# Reading a nanobody's interface with thioredoxin

The starting design is a 122-residue nanobody set against thioredoxin from a Candidatus Saccharibacteria bacterium. All structures and outcomes here are computational predictions, and none has been measured.

Target: MKLVILYRPLSEHGSKTEEFMREYRRIYPESKIEVIEIDTREGMAMASLYDVVQYPAILALRTDGSVADIWQGDNFPLMQEVLATTRT

Starting nanobody: QVQLVESGGGSVQPGESLRLSCQASGRDFSLFIMAWYRQAPGKQRELVARINTSGITQYGDSAWGRFTISRDNTRNTVYLQMTSLNVEDTAVYYCNGVRPLSSGSSRIADYWGRGTQVTVSS

Folding the sequences together gives this model.
Amino acid sequence: MKLVILYRPLSEHGSKTEEFMREYRRIYPESKIEVIEIDTREGMAMASLYDVVQYPAILALRTDGSVADIWQGDNFPLMQEVLATTRT
Amino acid sequence: QVQLVESGGGSVQPGESLRLSCQASGRDFSLFIMAWYRQAPGKQRELVARINTSGITQYGDSAWGRFTISRDNTRNTVYLQMTSLNVEDTAVYYCNGVRPLSSGSSRIADYWGRGTQVTVSS
Repeated sequence: MKLVILYRPLSEHGSKTEEFMREYRRIYPESKIEVIEIDTREGMAMASLYDVVQYPAILALRTDGSVADIWQGDNFPLMQEVLATTRT
Repeated sequence: QVQLVESGGGSVQPGESLRLSCQASGRDFSLFIMAWYRQAPGKQRELVARINTSGITQYGDSAWGRFTISRDNTRNTVYLQMTSLNVEDTAVYYCNGVRPLSSGSSRIADYWGRGTQVTVSS
């Protein structure tokens, strides 16, 4: 399982997103987190591919690349919801 | 609830072509990100192709240059046109549909077909 996180670091959501990432890595030290700034070519391409229209966005991808879950928007998911998805 | 039904699988010789279809039953097909995955015996399932709601595509490494995904929202159908098939393309091909929900803590709607067998042998 891999997390892909799309956000704008110097935005009103930036520190909250970074705090979430720190907490997730603390619980799963060997986790695979891909962090993508949305205002880059890679960020815009990823957002377009998965129809992401709100930020921050968190994608939980299985090893085959299939989508396990997507969270987007100001209502940041609870760590418990993300962990339940990423544990398997 | 959405059901996905694949068709068009079969046995072909190397170098030949096949077109797979996936028919969706249910509402809001135009809102789904659609994909084809495949699983060969003894291997992990892998992405073959994905097409989003606006027609933007992504292809897995195994499909590079040989396969084309397309969709027809008026027929609730996604297609996989496969050309230049070789024995490594032998697998069960699965249709997948995902509808992202718009809230920050919402889950997605994630649907899979039963698969269609593609066999390439000489």

Numbering is sequential along each chain, not by an antibody scheme. The binder's CDR1 and CDR2 meet the target's helical S48–Y50 and the loop residue D51. Its framework rests against the target's R62–V67 loop, while CDR3 reaches that loop and the strand that follows, A68–Q72. Substitutions are always in the binder.

## Variant 1

Q: In CDR3, P100 grazes target Y50, I70 and Q72, and S106 grazes target D69–W71. What does P100F + S106G do?

A: It scores above the start and becomes the running best. F100 packs against target D51, I70 and Q72, while G106 stays peripheral. The ring may fill space that proline leaves empty, though either substitution could be responsible.

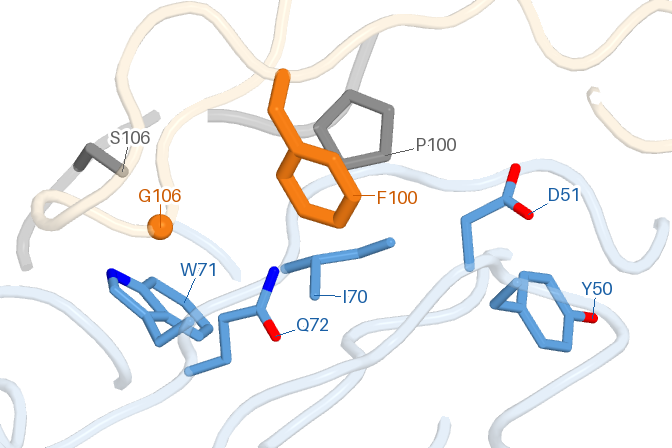
P100F + S106G near target Y50, D51 and I70–Q72, with old side chains gray, new ones orange and target residues blue. Each close-up shows one of several predicted models, with close polar atoms joined by dashes; only those that persist from model to model count as bonds in the text.

## Variant 2

Q: T53 in CDR2 packs on target D51 and hydrogen-bonds to it, including through the backbone. How does T53S compare?

A: It is predicted to bind better and is carried forward. S53 still hydrogen-bonds to target D51, although both it and binder N52 stop packing there. The hydroxyl seems to be the useful part, but the contacts do not explain the gain.

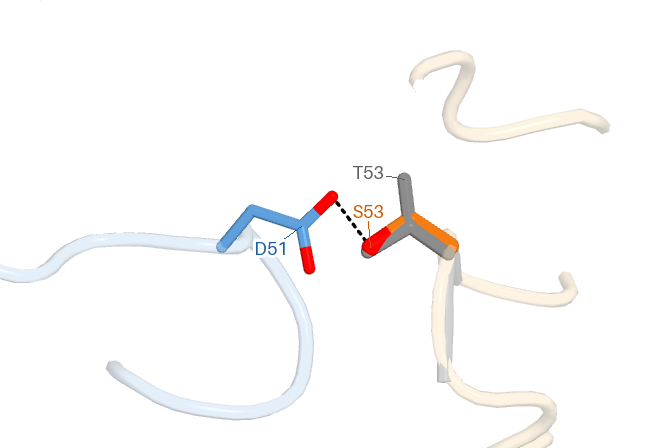
T53S beside target D51.

## Variant 3

Q: I33 in CDR1 packs against target Y50 and D51, and S105 in CDR3 brushes target W71 and Q72. What follows from I33Y + S105A?

A: The variant scores far below the running best and is dropped. The model finds no reliable pose. Tyrosine may be too large for position 33, but its effect cannot be separated from alanine's.

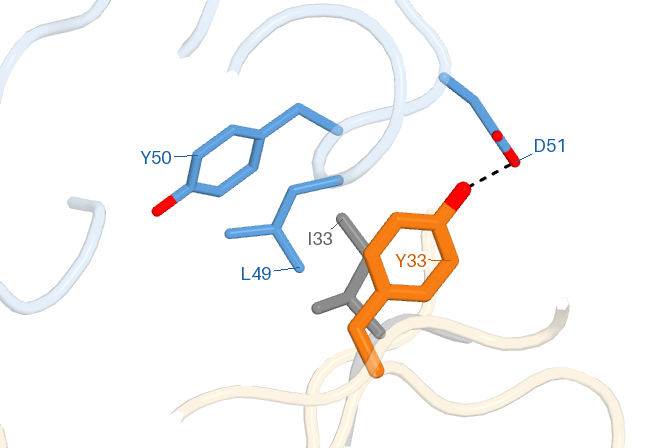
I33Y with target L49, Y50 and D51.

## Variant 4

Q: S53 hydrogen-bonds to target D51, and G106 skims target D69–Q72. How does S53E + G106Y fare?

A: By the model, it is much less likely to bind, and it is set aside. Its placement is uncertain. Glutamate could repel target D51, and tyrosine could crowd the strand.

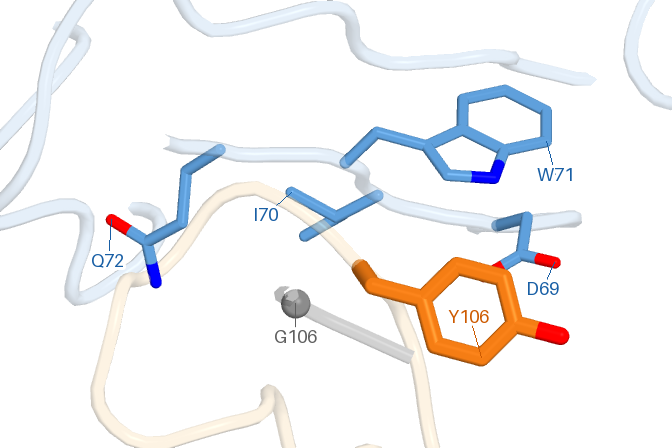
G106Y near target D69–Q72, with the variant laid onto the earlier design's pose.

## Variant 5

Q: I108 in CDR3 packs against target V67, D69 and I70. What is the effect of I108R?

A: It is predicted to destabilize the complex and is not kept. R108 makes no lasting contact with the target, though binder N52 regains its packing on target D51. The largely hydrophobic patch probably suits isoleucine better than a long, charged side chain.

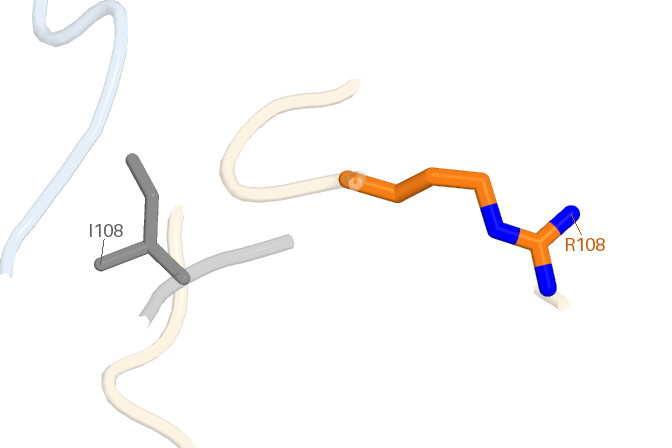
I108R, with the old binder laid onto the new pose and no target residue close enough to draw.

## Variant 6

Q: In CDR3, V98 packs on target V67, and D110 forms a salt bridge with target R62. What happens with V98Y + D110E?

A: The pair is superior by the score and joins the running best. Y98 packs on target V67 and I70 and hydrogen-bonds to the backbone of target Y50, while E110 keeps the salt bridge. Binder N52 gains packing on target D51, and binder I33 loses it on target Y50. Tyrosine's reach across the site is a plausible benefit, though it is not tested alone.

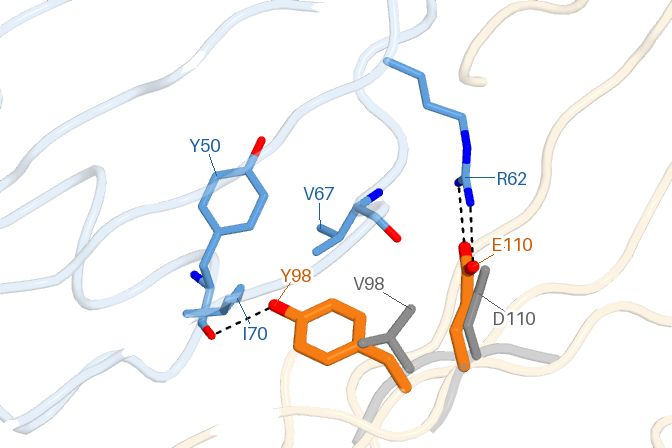
V98Y + D110E with target Y50, R62, V67 and I70.

## Variant 7

Q: Q58 in CDR2 lies against target L49. Does Q58E change the prediction?

A: It scores about level with the running best, which stays. E58 packs on the same leucine, suggesting that the shared shape matters more here than charge.

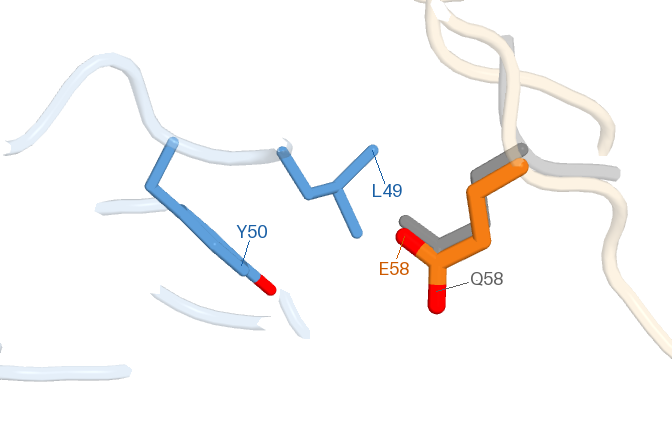
Q58E beside target L49 and Y50.

## Variant 8

Q: I56 in CDR2 lightly touches target S48 and L49, and Q58 packs on that leucine. What about I56V + Q58E?

A: Predicted binding is essentially unchanged, and neither substitution is adopted. Both positions keep their contacts. Since Q58E alone is neutral, the methylene lost at 56 appears to matter little.

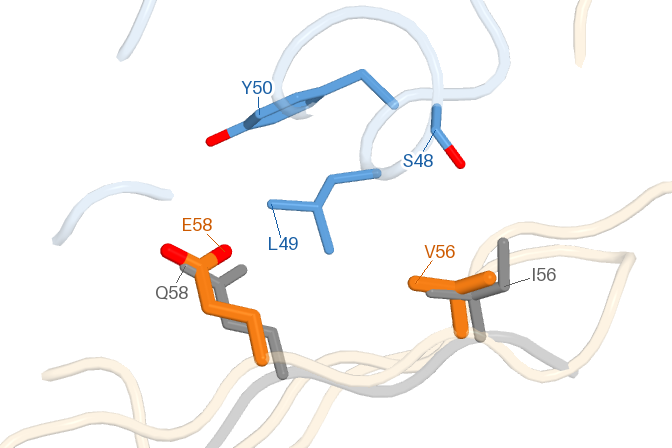
I56V + Q58E near target S48, L49 and Y50.

## Variant 9

Q: N52 in CDR2 hydrogen-bonds to target D51 and the backbone of target S48, and also packs on D51. What does N52F do?

A: It is predicted to bind far worse and is discarded. No dependable pose emerges. Phenylalanine's side chain cannot make those hydrogen bonds, and its bulk probably fits poorly at this polar spot.

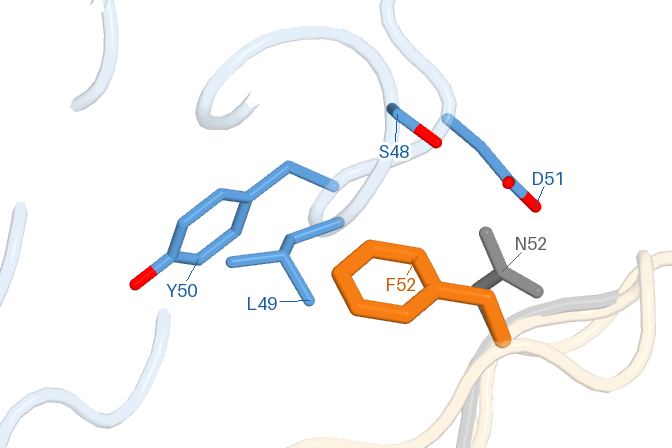
N52F near target S48–D51, with the variant laid onto the earlier design's pose.

## Variant 10

Q: G106 skims target I70–Q72, and E110 pairs with target R62. How does G106P + E110V compare?

A: It is inferior by the score, so the running best stands. P106 packs on target W71 and Q72, but V110 only grazes target V67 and A68. Binder Y37 and I108 lose packing on target D64 and V67, respectively. The missing salt bridge is a likely cost, and proline may also constrain CDR3.

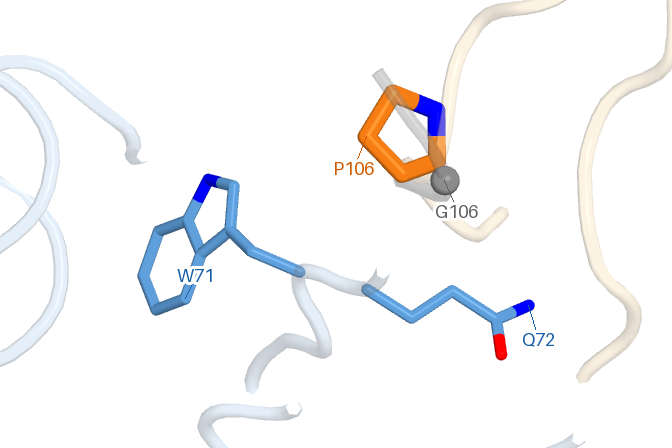
G106P beside target W71 and Q72.

## Variant 11

Q: F100 packs against target D51, I70 and Q72, and E110 bridges to target R62. What comes of F100I + E110K?

A: The pair is predicted to destabilize the complex greatly and is rejected. I100 packs only on target I70. K110 hydrogen-bonds to the backbone of target A68 but brings positive charge close to target R62, a probable source of repulsion. Binder Y98 also loses its hydrogen bond, and binder N52 its packing on target D51.

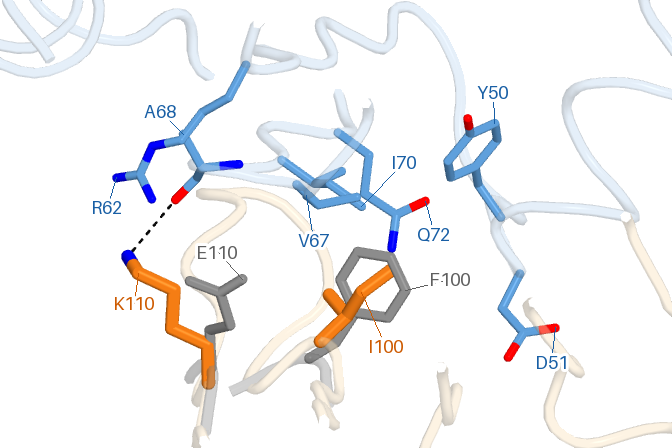
F100I + E110K among target Y50, D51, R62, V67, A68, I70 and Q72.

## Variant 12

Q: N52 hydrogen-bonds to target S48 and D51, while Y98 bonds to the target's Y50 backbone and packs on V67 and I70. How does N52R + Y98W fare?

A: It scores far below the running best and goes no further. R52 gains a salt bridge with target D51 and more contact with target S48. W98 packs on target Y50, V67 and I70 but lacks tyrosine's hydrogen bond. Binder Y37 and R50 lose their bonds to the target's S66 and G65 backbone, and R50 stops packing on target Y50. The larger side chains may win local contacts by unseating the rest of the binder.

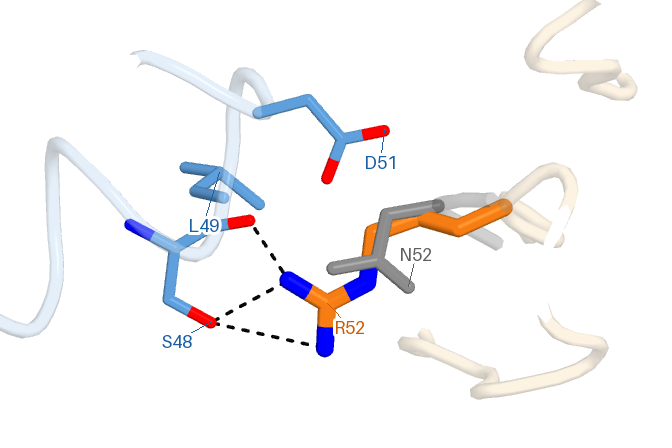
N52R with target S48, L49 and D51.

## Variant 13

Q: I33 now packs on target D51, and S105 brushes target W71 and Q72. What is the result of I33S + S105G?

A: By the model, this variant is more likely to bind, and it becomes the running best. S33 only grazes target L49 and D51, and G105 grazes target Q72, but binder R50 gains packing on target L49. Smaller residues may let their neighbors settle, consistent with the loss when both positions grow in variant 3. Neither substitution can be credited alone.

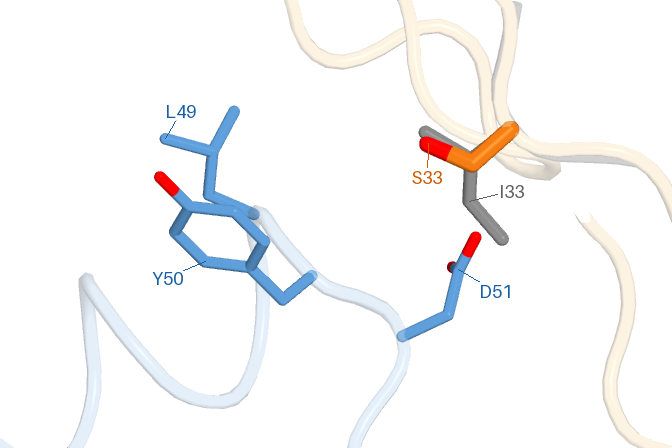
I33S near target L49, Y50 and D51.

## Variant 14

Q: Y98 links the target's Y50 backbone with V67 and I70. R107 in CDR3 forms a salt bridge with target D69 and packs on target W71. What does Y98I + R107G do?

A: It is predicted to bind worse and is not retained. I98 reaches only target V67, and G107 offers just a backbone hydrogen bond to target D69. Both positions give up packing and a polar side-chain contact, so either could account for the decline.

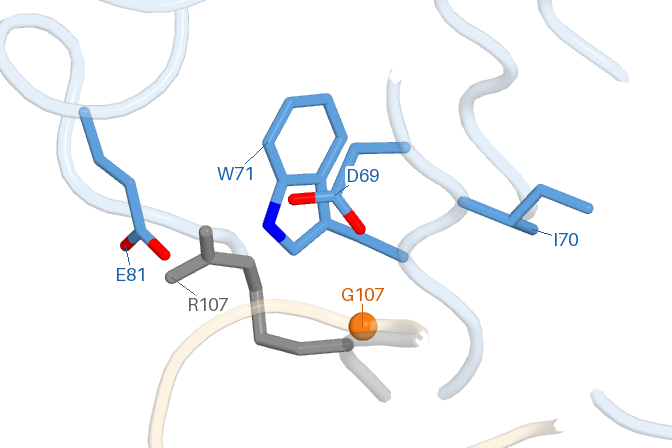
R107G with target D69, I70, W71 and E81.

## Variant 15

Q: R50 in CDR2 packs on target L49 and Y50 and bonds to the target's G65 backbone, while R107 engages target D69 and W71. How does R50N + R107G compare?

A: It scores below the running best, which remains in place. N50 scarcely reaches target L49, and G107 makes a backbone-to-backbone hydrogen bond with target I70. Arginine's length probably helps at both sites, although R107G, shared with variant 14, could explain both results.

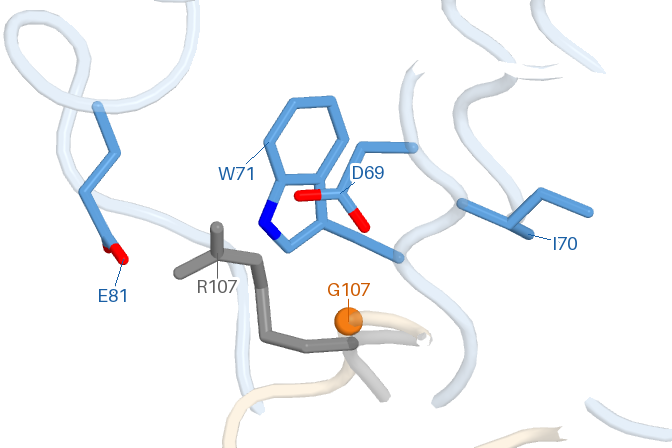
R107G near target D69–W71 and E81.

## Variant 16

Q: Y98 contacts target Y50, V67 and I70, and G106 skims target I70–Q72. What happens with Y98D + G106T?

A: The variant is far inferior by the score and is left behind. D98 just brushes target V67, and T106 stays peripheral. Binder N52 and I56 gain contacts along the target's helix, but binder S53 loses its backbone bond to target D51, and F100 its packing there. A short, charged aspartate probably suits the hydrophobic patch poorly, though threonine may contribute.

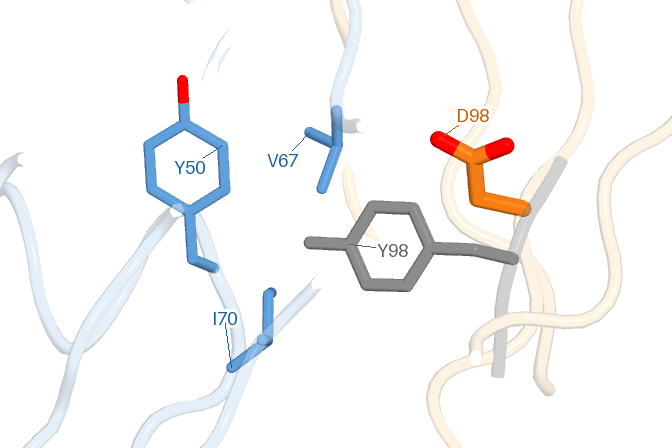
Y98D with target Y50, V67 and I70.

## Variant 17

Q: F100 packs against target D51, I70 and Q72. What does F100I do alone?

A: It scores about the same, and the running best keeps phenylalanine. I100 preserves these contacts and adds target V52, so an aromatic ring seems unnecessary. This points to E110K as the main liability in variant 11, although the backgrounds differ at positions 33 and 105.

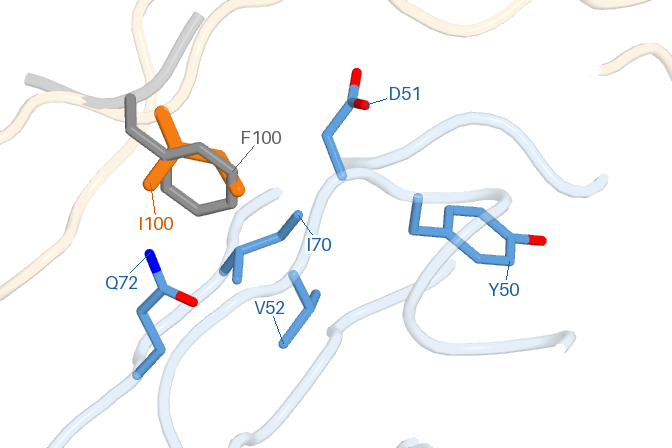
F100I among target Y50, D51, V52, I70 and Q72.

## The resulting design

The best design is variant 13, carrying I33S + T53S + V98Y + P100F + S105G + S106G + D110E. It scores far above the start, and its interface is modelled with confidence.

Final nanobody: QVQLVESGGGSVQPGESLRLSCQASGRDFSLFSMAWYRQAPGKQRELVARINSSGITQYGDSAWGRFTISRDNTRNTVYLQMTSLNVEDTAVYYCNGYRFLSSGGGRIAEYWGRGTQVTVSS

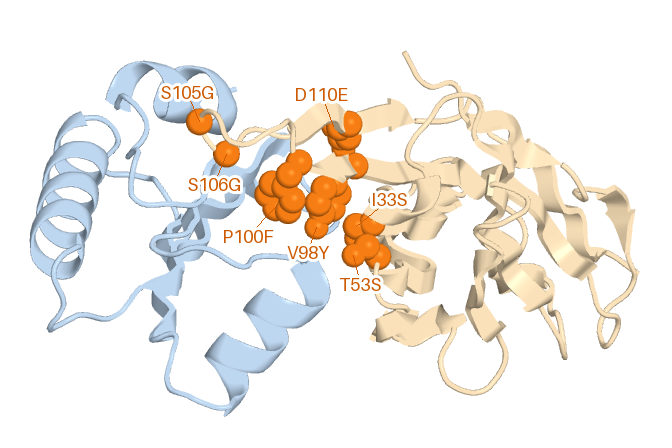
The whole final complex, with the target pale blue, the binder pale orange and side chains that differ from the start as orange spheres.

## What this target wants from a binder

The predictions favor hydrophobic packing around target V67 and I70, supplied by tyrosine at binder position 98, phenylalanine or isoleucine at 100, and isoleucine at 108. The tyrosine also bonds to the target's Y50 backbone. Near target S48 and D51, they favor compact polar residues: asparagine at 52 and serine at 53.

Charges are best matched, with an acidic residue at 110 facing target R62 and arginine at 107 facing target D69. Binder R50 spans the target's helix and loop, while framework Y37, R45 and W112, all unvaried, rest on target D64 and S66. Small residues are favored at 33, 105 and 106, and positions 56 and 58 tolerate the conservative changes tried.

The predictions argue against phenylalanine at 52 and arginine at 108. From paired substitutions, they also caution against arginine at 52, bulk at 33 or 106, acids at 53 or 98, lysine or valine at 110, and shortening the arginines at 50 and 107.